Mutating a minibinder against a DUF2857 domain-containing protein

The target was a DUF2857 domain-containing protein from Pasteurellaceae.

Target sequence: MTMFSSLNQVVLNEILINLQEGNINFCRSIGFSKQELQEIEKLSTEELYDLANSRVSFAKIEINHEAFWKLVTSAQLNSQERRLIDRALMLGASIQMLNSYFGLTTSKVSSRRSLLGKQEPMGRKPAASEEEEKAIWELWQAHKNNAVSVDSTEGLELLIFLAEETGINLTEIWKLVGQWSRSEK

Starting binder sequence: SPEIERLIRILKRRIPGTRRTMAILSRMHREARGAGDRERTLSVLIAFIHSVMYLTAPQAGLEIAEAQ

The two are predicted to dock like this:
Amino acid sequence: MTMFSSLNQVVLNEILINLQEGNINFCRSIGFSKQELQEIEKLSTEELYDLANSRVSFAKIEINHEAFWKLVTSAQLNSQERRLIDRALMLGASIQMLNSYFGLTTSKVSSRRSLLGKQEPMGRKPAASEEEEKAIWELWQAHKNNAVSVDSTEGLELLIFLAEETGINLTEIWKLVGQWSRSEK
Amino acid sequence: SPEIERLIRILKRRIPGTRRTMAILSRMHREARGAGDRERTLSVLIAFIHSVMYLTAPQAGLEIAEAQ
Repeated sequence: MTMFSSLNQVVLNEILINLQEGNINFCRSIGFSKQELQEIEKLSTEELYDLANSRVSFAKIEINHEAFWKLVTSAQLNSQERRLIDRALMLGASIQMLNSYFGLTTSKVSSRRSLLGKQEPMGRKPAASEEEEKAIWELWQAHKNNAVSVDSTEGLELLIFLAEETGINLTEIWKLVGQWSRSEK
Repeated sequence: SPEIERLIRILKRRIPGTRRTMAILSRMHREARGAGDRERTLSVLIAFIHSVMYLTAPQAGLEIAEAQ
């Protein structure tokens, strides 16, 4: 298959969908005349096959370079956020925690857990022991930055660090540190 | 669920038997056009072009689907 065959197929697919939806203005805006749209609608499946697989392209591509680079940059920033979400999930972040930091819905969290192969915990998560709570407190006191909100991305990175260092569930750490932060005020 | 039904439709369009599927769609197109059913005619053409695109996709999910 050549590049031209793929382009013809994509264009024909977009036009047929928009013809079905009655969106003639879209079809005209990309360059088709009313007469050409009428011919596309009349195609048999055999004619559509031949048009879709022709070595002669009826469309040309122009790259919007500015838009391309903006989209690449946005995707890279989203990838960094996704990695943080994934780390939090692997450390036991709850749906409520991820909703609080990132605005994620229950549906999105469940989908992401499935992708990572992480099952939802069955039953109640164990609370931190007195010794575990002390360890979290000492590490938090040692590494906290009072100018940084616990609710910020930097705050979340600290909680992740605490979970990695102590082995304690991230949601439990979030609850403890959240309580302690509110109590200091 | 609507998401599962949508996935099933996508897999049917991208899984083996694409030539057989295109033959069925060609018959459905002739029937829909003969009945004057514009909406069905266009729906069948859309399904048909999806089948063509599946045949031309280099590493389409065909390998994964046929392994099942």

All structures and binding effects described here were computed rather than measured, and only experiments could confirm them.

1. The first design introduced Leu25→Ser in the binder's first helix and Arg38→His and Ile46→Tyr in its second, and predicted binding was reduced. The mutations replaced a hydrophobic side chain with a small polar one, removed a positive charge and added a bulky phenol ring. Neither this design nor the starting binder could be placed on the target with confidence, so no contact could explain the result. The starting binder remained the best design so far.

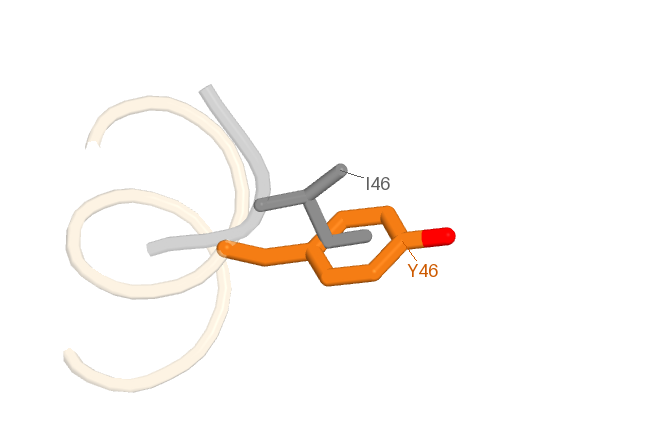
Ile46→Tyr, with the earlier binder overlaid on the new pose, the old side chain in gray and the new one in orange; target residues are blue in close-ups, though none lies near enough to appear here. In every panel, a dashed line is a polar contact in that particular model; the discussion ignores those that don't recur across predictions.

2. Arg38→Glu, Glu39→Arg and Ile46→Met, all in the second helix, reduced predicted binding. Two neighboring charges traded places, leaving the net charge as it was, and a branched hydrophobic side chain became a flexible one. The binding mode was still uncertain, and the loss could not be traced to either change. The mutations were dropped.

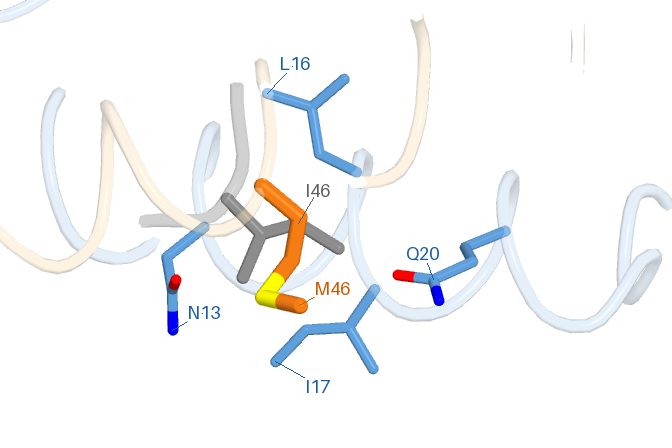
Ile46→Met beside target residues Asn13, Leu16, Ile17 and Gln20.

3. With Arg33→Lys in the first helix and Glu39→Asp in the second, predicted binding was essentially unchanged. Both mutations kept the charge and shortened the side chain. Because the binder had no reliable placement before or after, the result said little about whether a well-formed interface would tolerate them. The starting binder was kept.

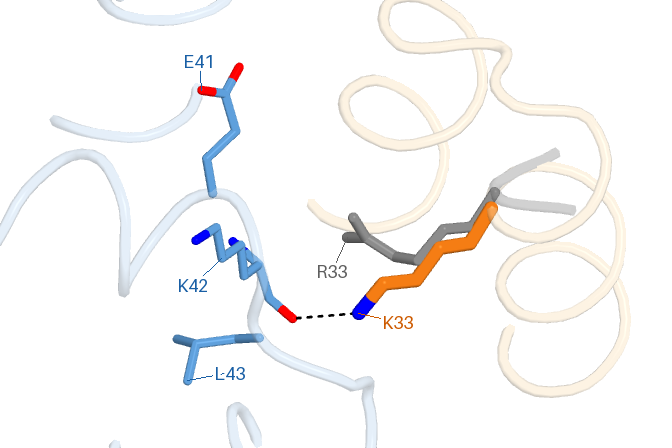
Arg33→Lys with target residues Glu41, Lys42 and Leu43.

4. Pairing Ile46→Phe with Phe48→Ala reduced predicted binding. The second helix gained an aromatic ring at one position and lost one at another. Residues two apart point in quite different directions on a helix, so the new ring was unlikely to fill the space left by the old one, but the modelled complex was too uncertain to test that idea. Neither mutation was retained.

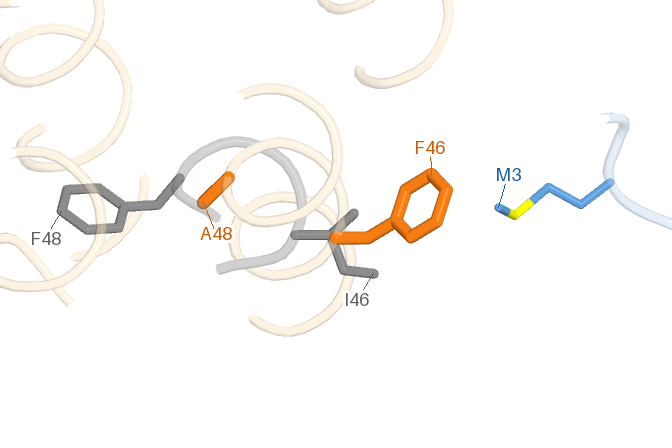
Ile46→Phe and Phe48→Ala with target Met3, the earlier binder superimposed on the new pose.

5. The next design carried Leu25→Ile and Ile46→Pro, one in each helix, and its predicted binding was reduced. Proline lacks the backbone amide hydrogen that a helix uses for hydrogen bonding, and isoleucine favors helices somewhat less than leucine does. A less stable fold was therefore plausible, although there were no dependable contacts to examine. The design was set aside.

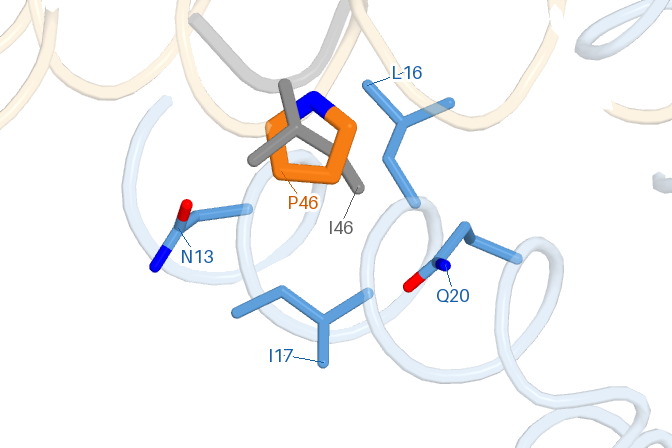
Ile46→Pro near target residues Asn13, Leu16, Ile17 and Gln20.

6. Arg33→Pro, Ile46→Tyr and Phe48→Gln together reduced predicted binding. They put a proline into the first helix and made two hydrophobic positions of the second more polar. The binder's position on the target again went unresolved. Every design that had replaced Ile46 had fared worse, which hinted that isoleucine was useful there, but each had carried other mutations too. The starting binder stayed in place.

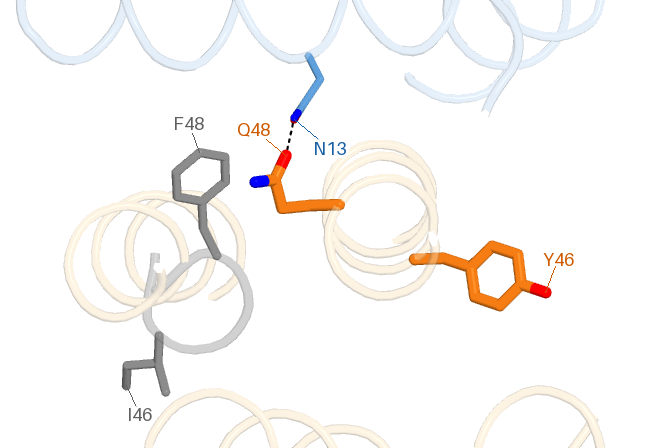
Ile46→Tyr and Phe48→Gln with target Asn13, the earlier binder overlaid on the new pose.

7. After Leu45→Val and Phe48→Pro, predicted binding was reduced. Both mutations took hydrophobic bulk from the middle of the second helix, and both introduced residues less suited to a helix. Either effect could have mattered, and without a trustworthy model of the complex they could not be told apart. The starting binder was still the best design so far.

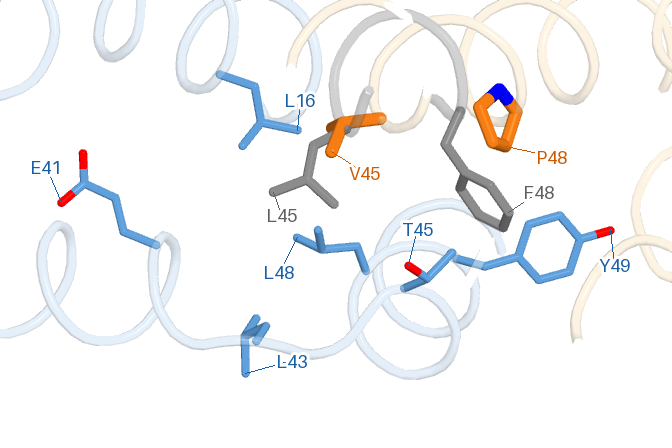
Leu45→Val and Phe48→Pro with target residues Leu16, Glu41, Leu43, Thr45, Leu48 and Tyr49.

8. His29→Glu in the first helix and His50→Gln in the second improved predicted binding. For the first time, the binder took up a well-defined position on the target. Binder Glu29 rested against target Thr45, and binder Gln50 formed a hydrogen bond with target Asn13. Glutamine's flexible amide can both donate and accept hydrogen bonds, which makes it a natural partner for asparagine. Glutamate and glutamine also favor helices more than histidine does, so they may have steadied the fold. The mutations arrived together and neither could be credited alone. Both were carried forward in the new best design so far.

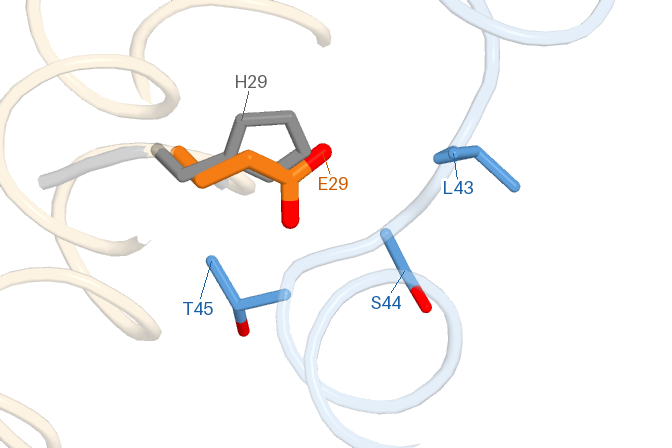
His29→Glu beside target residues Leu43, Ser44 and Thr45.

9. Adding Arg33→Gln, Glu39→Tyr and Phe48→Met to design 8 greatly reduced predicted binding. Beforehand, binder Arg33 had hydrogen-bonded to the backbone of target Glu41 and Leu43 and leaned on target Lys42. Binder Glu39 had touched and hydrogen-bonded to target Gln20, while binder Phe48 had nestled among target Thr45, Leu48 and Tyr49. Afterward, the binder could no longer be placed reliably. Glutamine lacks arginine's reach and has fewer hydrogen-bond donors, tyrosine is much bulkier than glutamate, and methionine offers no flat ring to set against a tyrosine. Any of these differences might have contributed, and design 8 was kept.

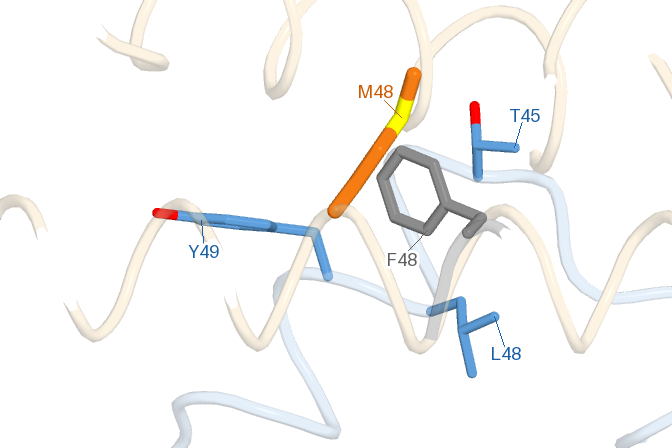
Phe48→Met with target residues Thr45, Leu48 and Tyr49, the variant superimposed on the earlier design's pose.

10. With Glu39→Ile and Leu42→Phe in the second helix, predicted binding was sharply reduced. In design 8, both binder residues had contacted target Gln20, and Leu42 had also lain against target Glu41. The mutated binder had no clear binding mode. An isoleucine side chain could not reproduce the hydrogen bond made by Glu39, and a rigid phenyl ring may have been too large for the space that leucine had occupied. The two explanations could not be separated, and both mutations were discarded.

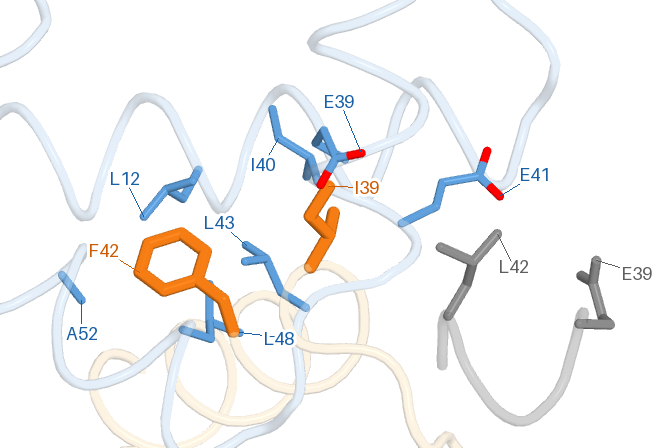
Leu42→Phe and Glu39→Ile, overlaid on the earlier design's pose, with target residues including Leu12, Ile40, Glu41, Leu43 and Leu48.

11. Arg38→Glu combined with Leu45→Phe also brought a large reduction in predicted binding. Binder Arg38 had formed a salt bridge with target Glu41, and binder Leu45 had made hydrophobic contact with target Leu16 and Leu48. Reversing the charge would have set two acidic groups near each other, while the larger ring may have crowded the target's leucines. These remained inferences from the old contacts, since the new complex was poorly defined. Design 8 remained the best design so far.

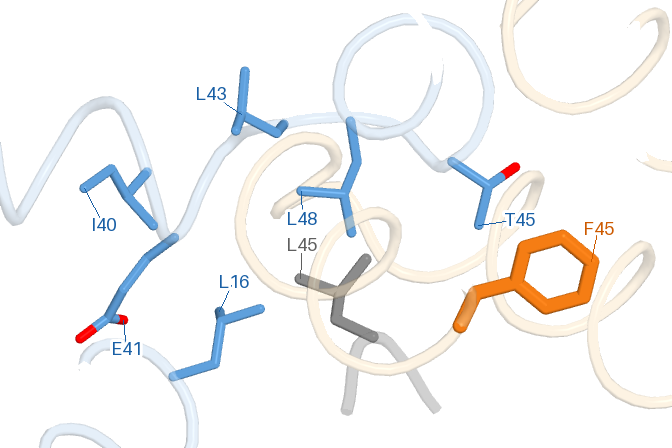
Leu45→Phe with target residues Leu16, Ile40, Glu41, Leu43, Thr45 and Leu48, the variant overlaid on the earlier design's pose.

12. Glu5→Arg and Pro16→Ala in the first helix, together with Gly61→Ala in the second, improved predicted binding. None of these positions made a consistent contact with the target before or after, so contacts did not explain the gain. Proline and glycine both tend to destabilize helices, whereas alanine favors them, and a firmer scaffold may have held the interface residues in place better. The charge reversal at position 5 could also have played a part. All three mutations were carried forward, making this the best design so far.

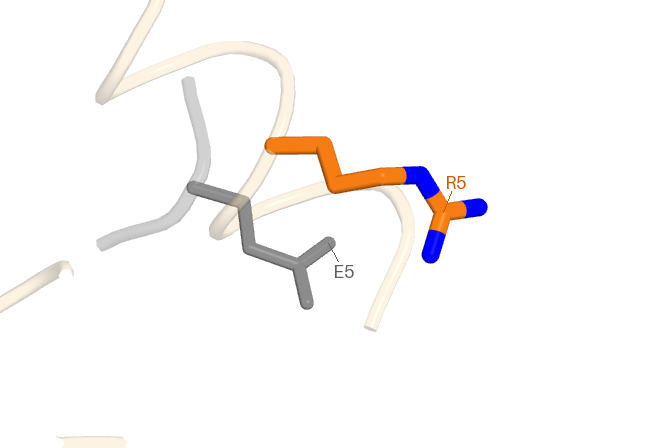
Glu5→Arg, with no target residue close enough to be shown.

13. Introducing Arg38→Trp and Leu45→Phe into design 12 greatly reduced predicted binding. Binder Trp38 still touched target Glu41, but the salt bridge was gone. Binder Phe45 kept leucine's contacts with target Leu16 and Leu48 and also reached target Glu41, Leu43, Ser44 and Thr45. Elsewhere, binder Leu42 picked up a contact with target Leu19, while binder Phe48 lost its contact with target Leu48. Touching more of the target thus did not make a better design. The ring may have disturbed the neighboring packing, or the lost charge pair may have outweighed any gain. As in design 11, positions 38 and 45 had changed together, so neither could be singled out. Design 12 was retained.

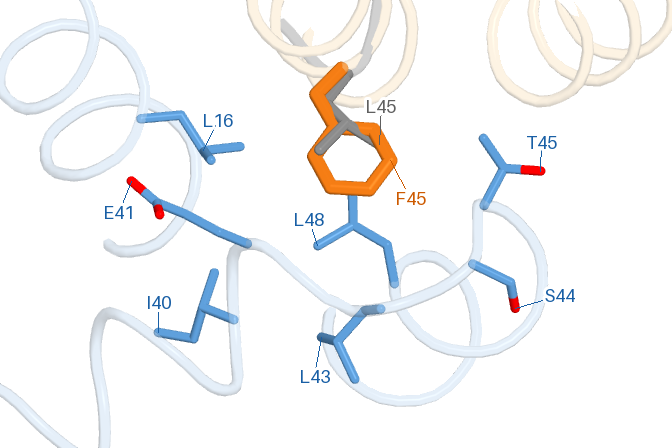
Leu45→Phe among target residues Leu16, Ile40, Glu41, Leu43, Ser44, Thr45 and Leu48.

14. The second-helix mutations Phe48→Leu, Thr56→Ser and Glu63→Ile left predicted binding much reduced. Binder Phe48 had sat against target Thr45, Leu48 and Tyr49, binder Thr56 had hydrogen-bonded to target Gln9, and binder Glu63 had made no lasting contact. The new design could not be positioned with confidence. Serine kept a hydroxyl that could in principle make the same hydrogen bond, so loss of the aromatic ring was a reasonable suspect. That fitted the reductions seen in designs with alanine, glutamine, proline or methionine at position 48, although none had tested the position alone. The mutations were not kept.

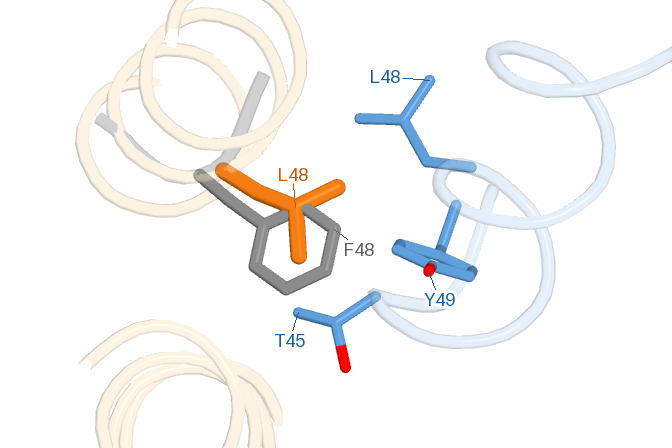
Phe48→Leu beside target residues Thr45, Leu48 and Tyr49.

15. When Met22→Lys, Glu29→Asp and Arg33→Lys were made in the first helix, predicted binding was strongly reduced. In design 12, binder Met22 had lain against target Tyr49, and binder Glu29 had touched target Thr45 while sitting close to the like-charged target Glu46. Binder Arg33 had contacted target Lys42 and hydrogen-bonded to the backbone on either side of it. With the mutations, the binding mode became uncertain. Lys22 put a charge at a hydrophobic contact, Asp29 shortened the side chain without removing its negative charge, and Lys33 lacked the broad guanidinium group that can bridge backbone carbonyls. Arg33→Lys had appeared harmless in design 3, but there had been no well-defined interface to disrupt then, so its share of this loss stayed unclear. Design 12 remained the best design so far.

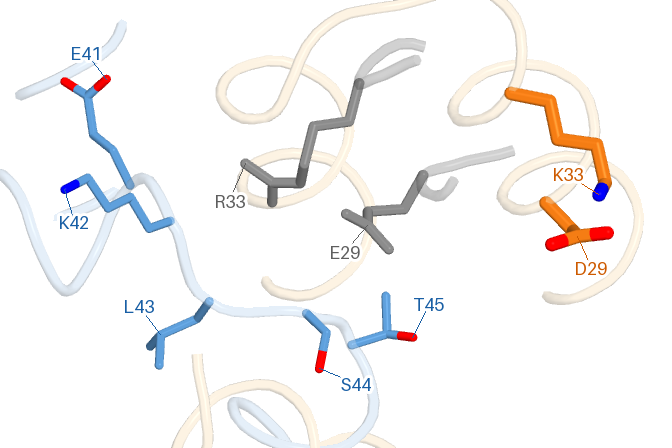
Glu29→Asp and Arg33→Lys with target residues Glu41 through Thr45, the variant superimposed on the earlier design's pose.

16. Pro58→Leu and Ile64→Ala, toward the end of the second helix, improved predicted binding. Neither position engaged the target consistently in either design, so the contacts offered no explanation. As in design 12, a proline within a helix had given way to a helix-favoring residue. This may have made the helix more regular near binder Thr56 and its hydrogen bond to target Gln9, although a contribution from Ala64 could not be excluded. Both mutations were kept.

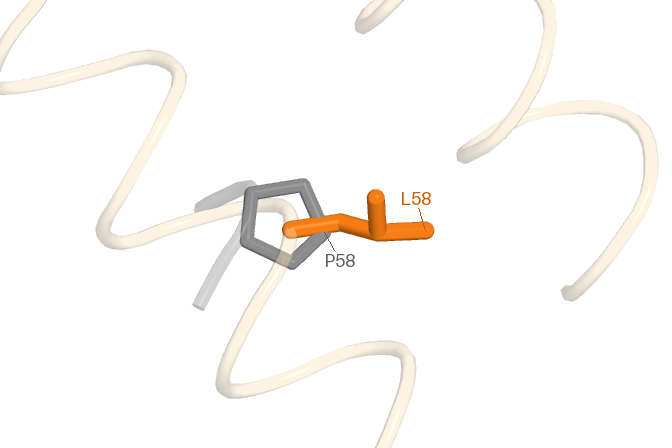
Pro58→Leu, with no target residue near enough to be drawn.

Design 16 was the best overall, and its predicted binding was greatly improved over the starting binder, with a confidently modelled interface. It carried Glu5→Arg, Pro16→Ala, His29→Glu, His50→Gln, Pro58→Leu, Gly61→Ala and Ile64→Ala.

Final binder sequence: SPEIRRLIRILKRRIAGTRRTMAILSRMEREARGAGDRERTLSVLIAFIQSVMYLTALQAALEAAEAQ

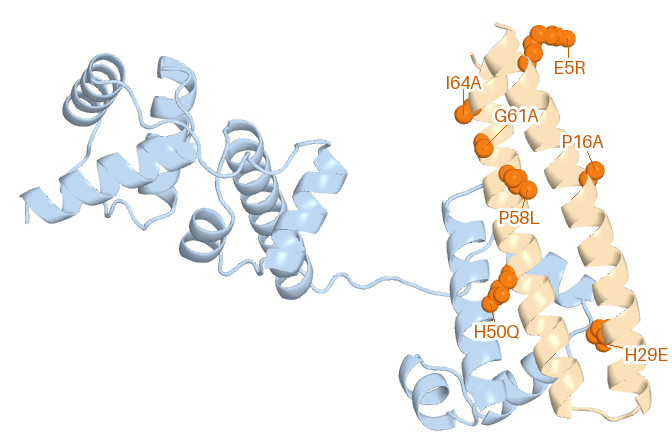
The whole final complex, with the target in pale blue, the binder in pale orange and the side chains that differ from the start as orange spheres.

For this target, the predictions favored a hydrophobic core of contacts supplied mainly by the binder's second helix. Aliphatic Leu45, Ile46 and Ile49 converged on target Leu16 and between them covered target Leu12, Ile17 and Leu48. Aromatic Phe48, with Met22 and Val52, gathered around target Tyr49. At the ends of this patch, binder Leu42 met target Gln20 and Glu41, and binder Met53 met target Gln9, Val10 and Asn13.

Around that core, the favored design had matched polar partners. Binder Arg38 and Arg30 formed salt bridges with target Glu41 and Glu46, respectively, and binder Arg33 reached the target backbone. Binder Ser26, Ser43, Gln50 and Thr56 hydrogen-bonded to target Thr45, Gln20, Asn13 and Gln9, in that order, and binder Glu29 rested on target Thr45. The earlier hydrogen bond from binder Glu39 was not among the final contacts.

No mutation was tested alone, and several interface positions were never varied, so these preferences are inferences. Within that limit, the predictions disfavored designs that replaced binder Ile46, removed the ring at 48 or the positive charge at 38, enlarged Leu42 or Leu45 to phenylalanine, put a charge at 22, shortened Arg33 in an established interface, or added proline to a helix. They favored Glu29 together with Gln50, an intact hydrophobic face bordered by arginines, and helix-forming residues in place of proline and glycine away from the interface.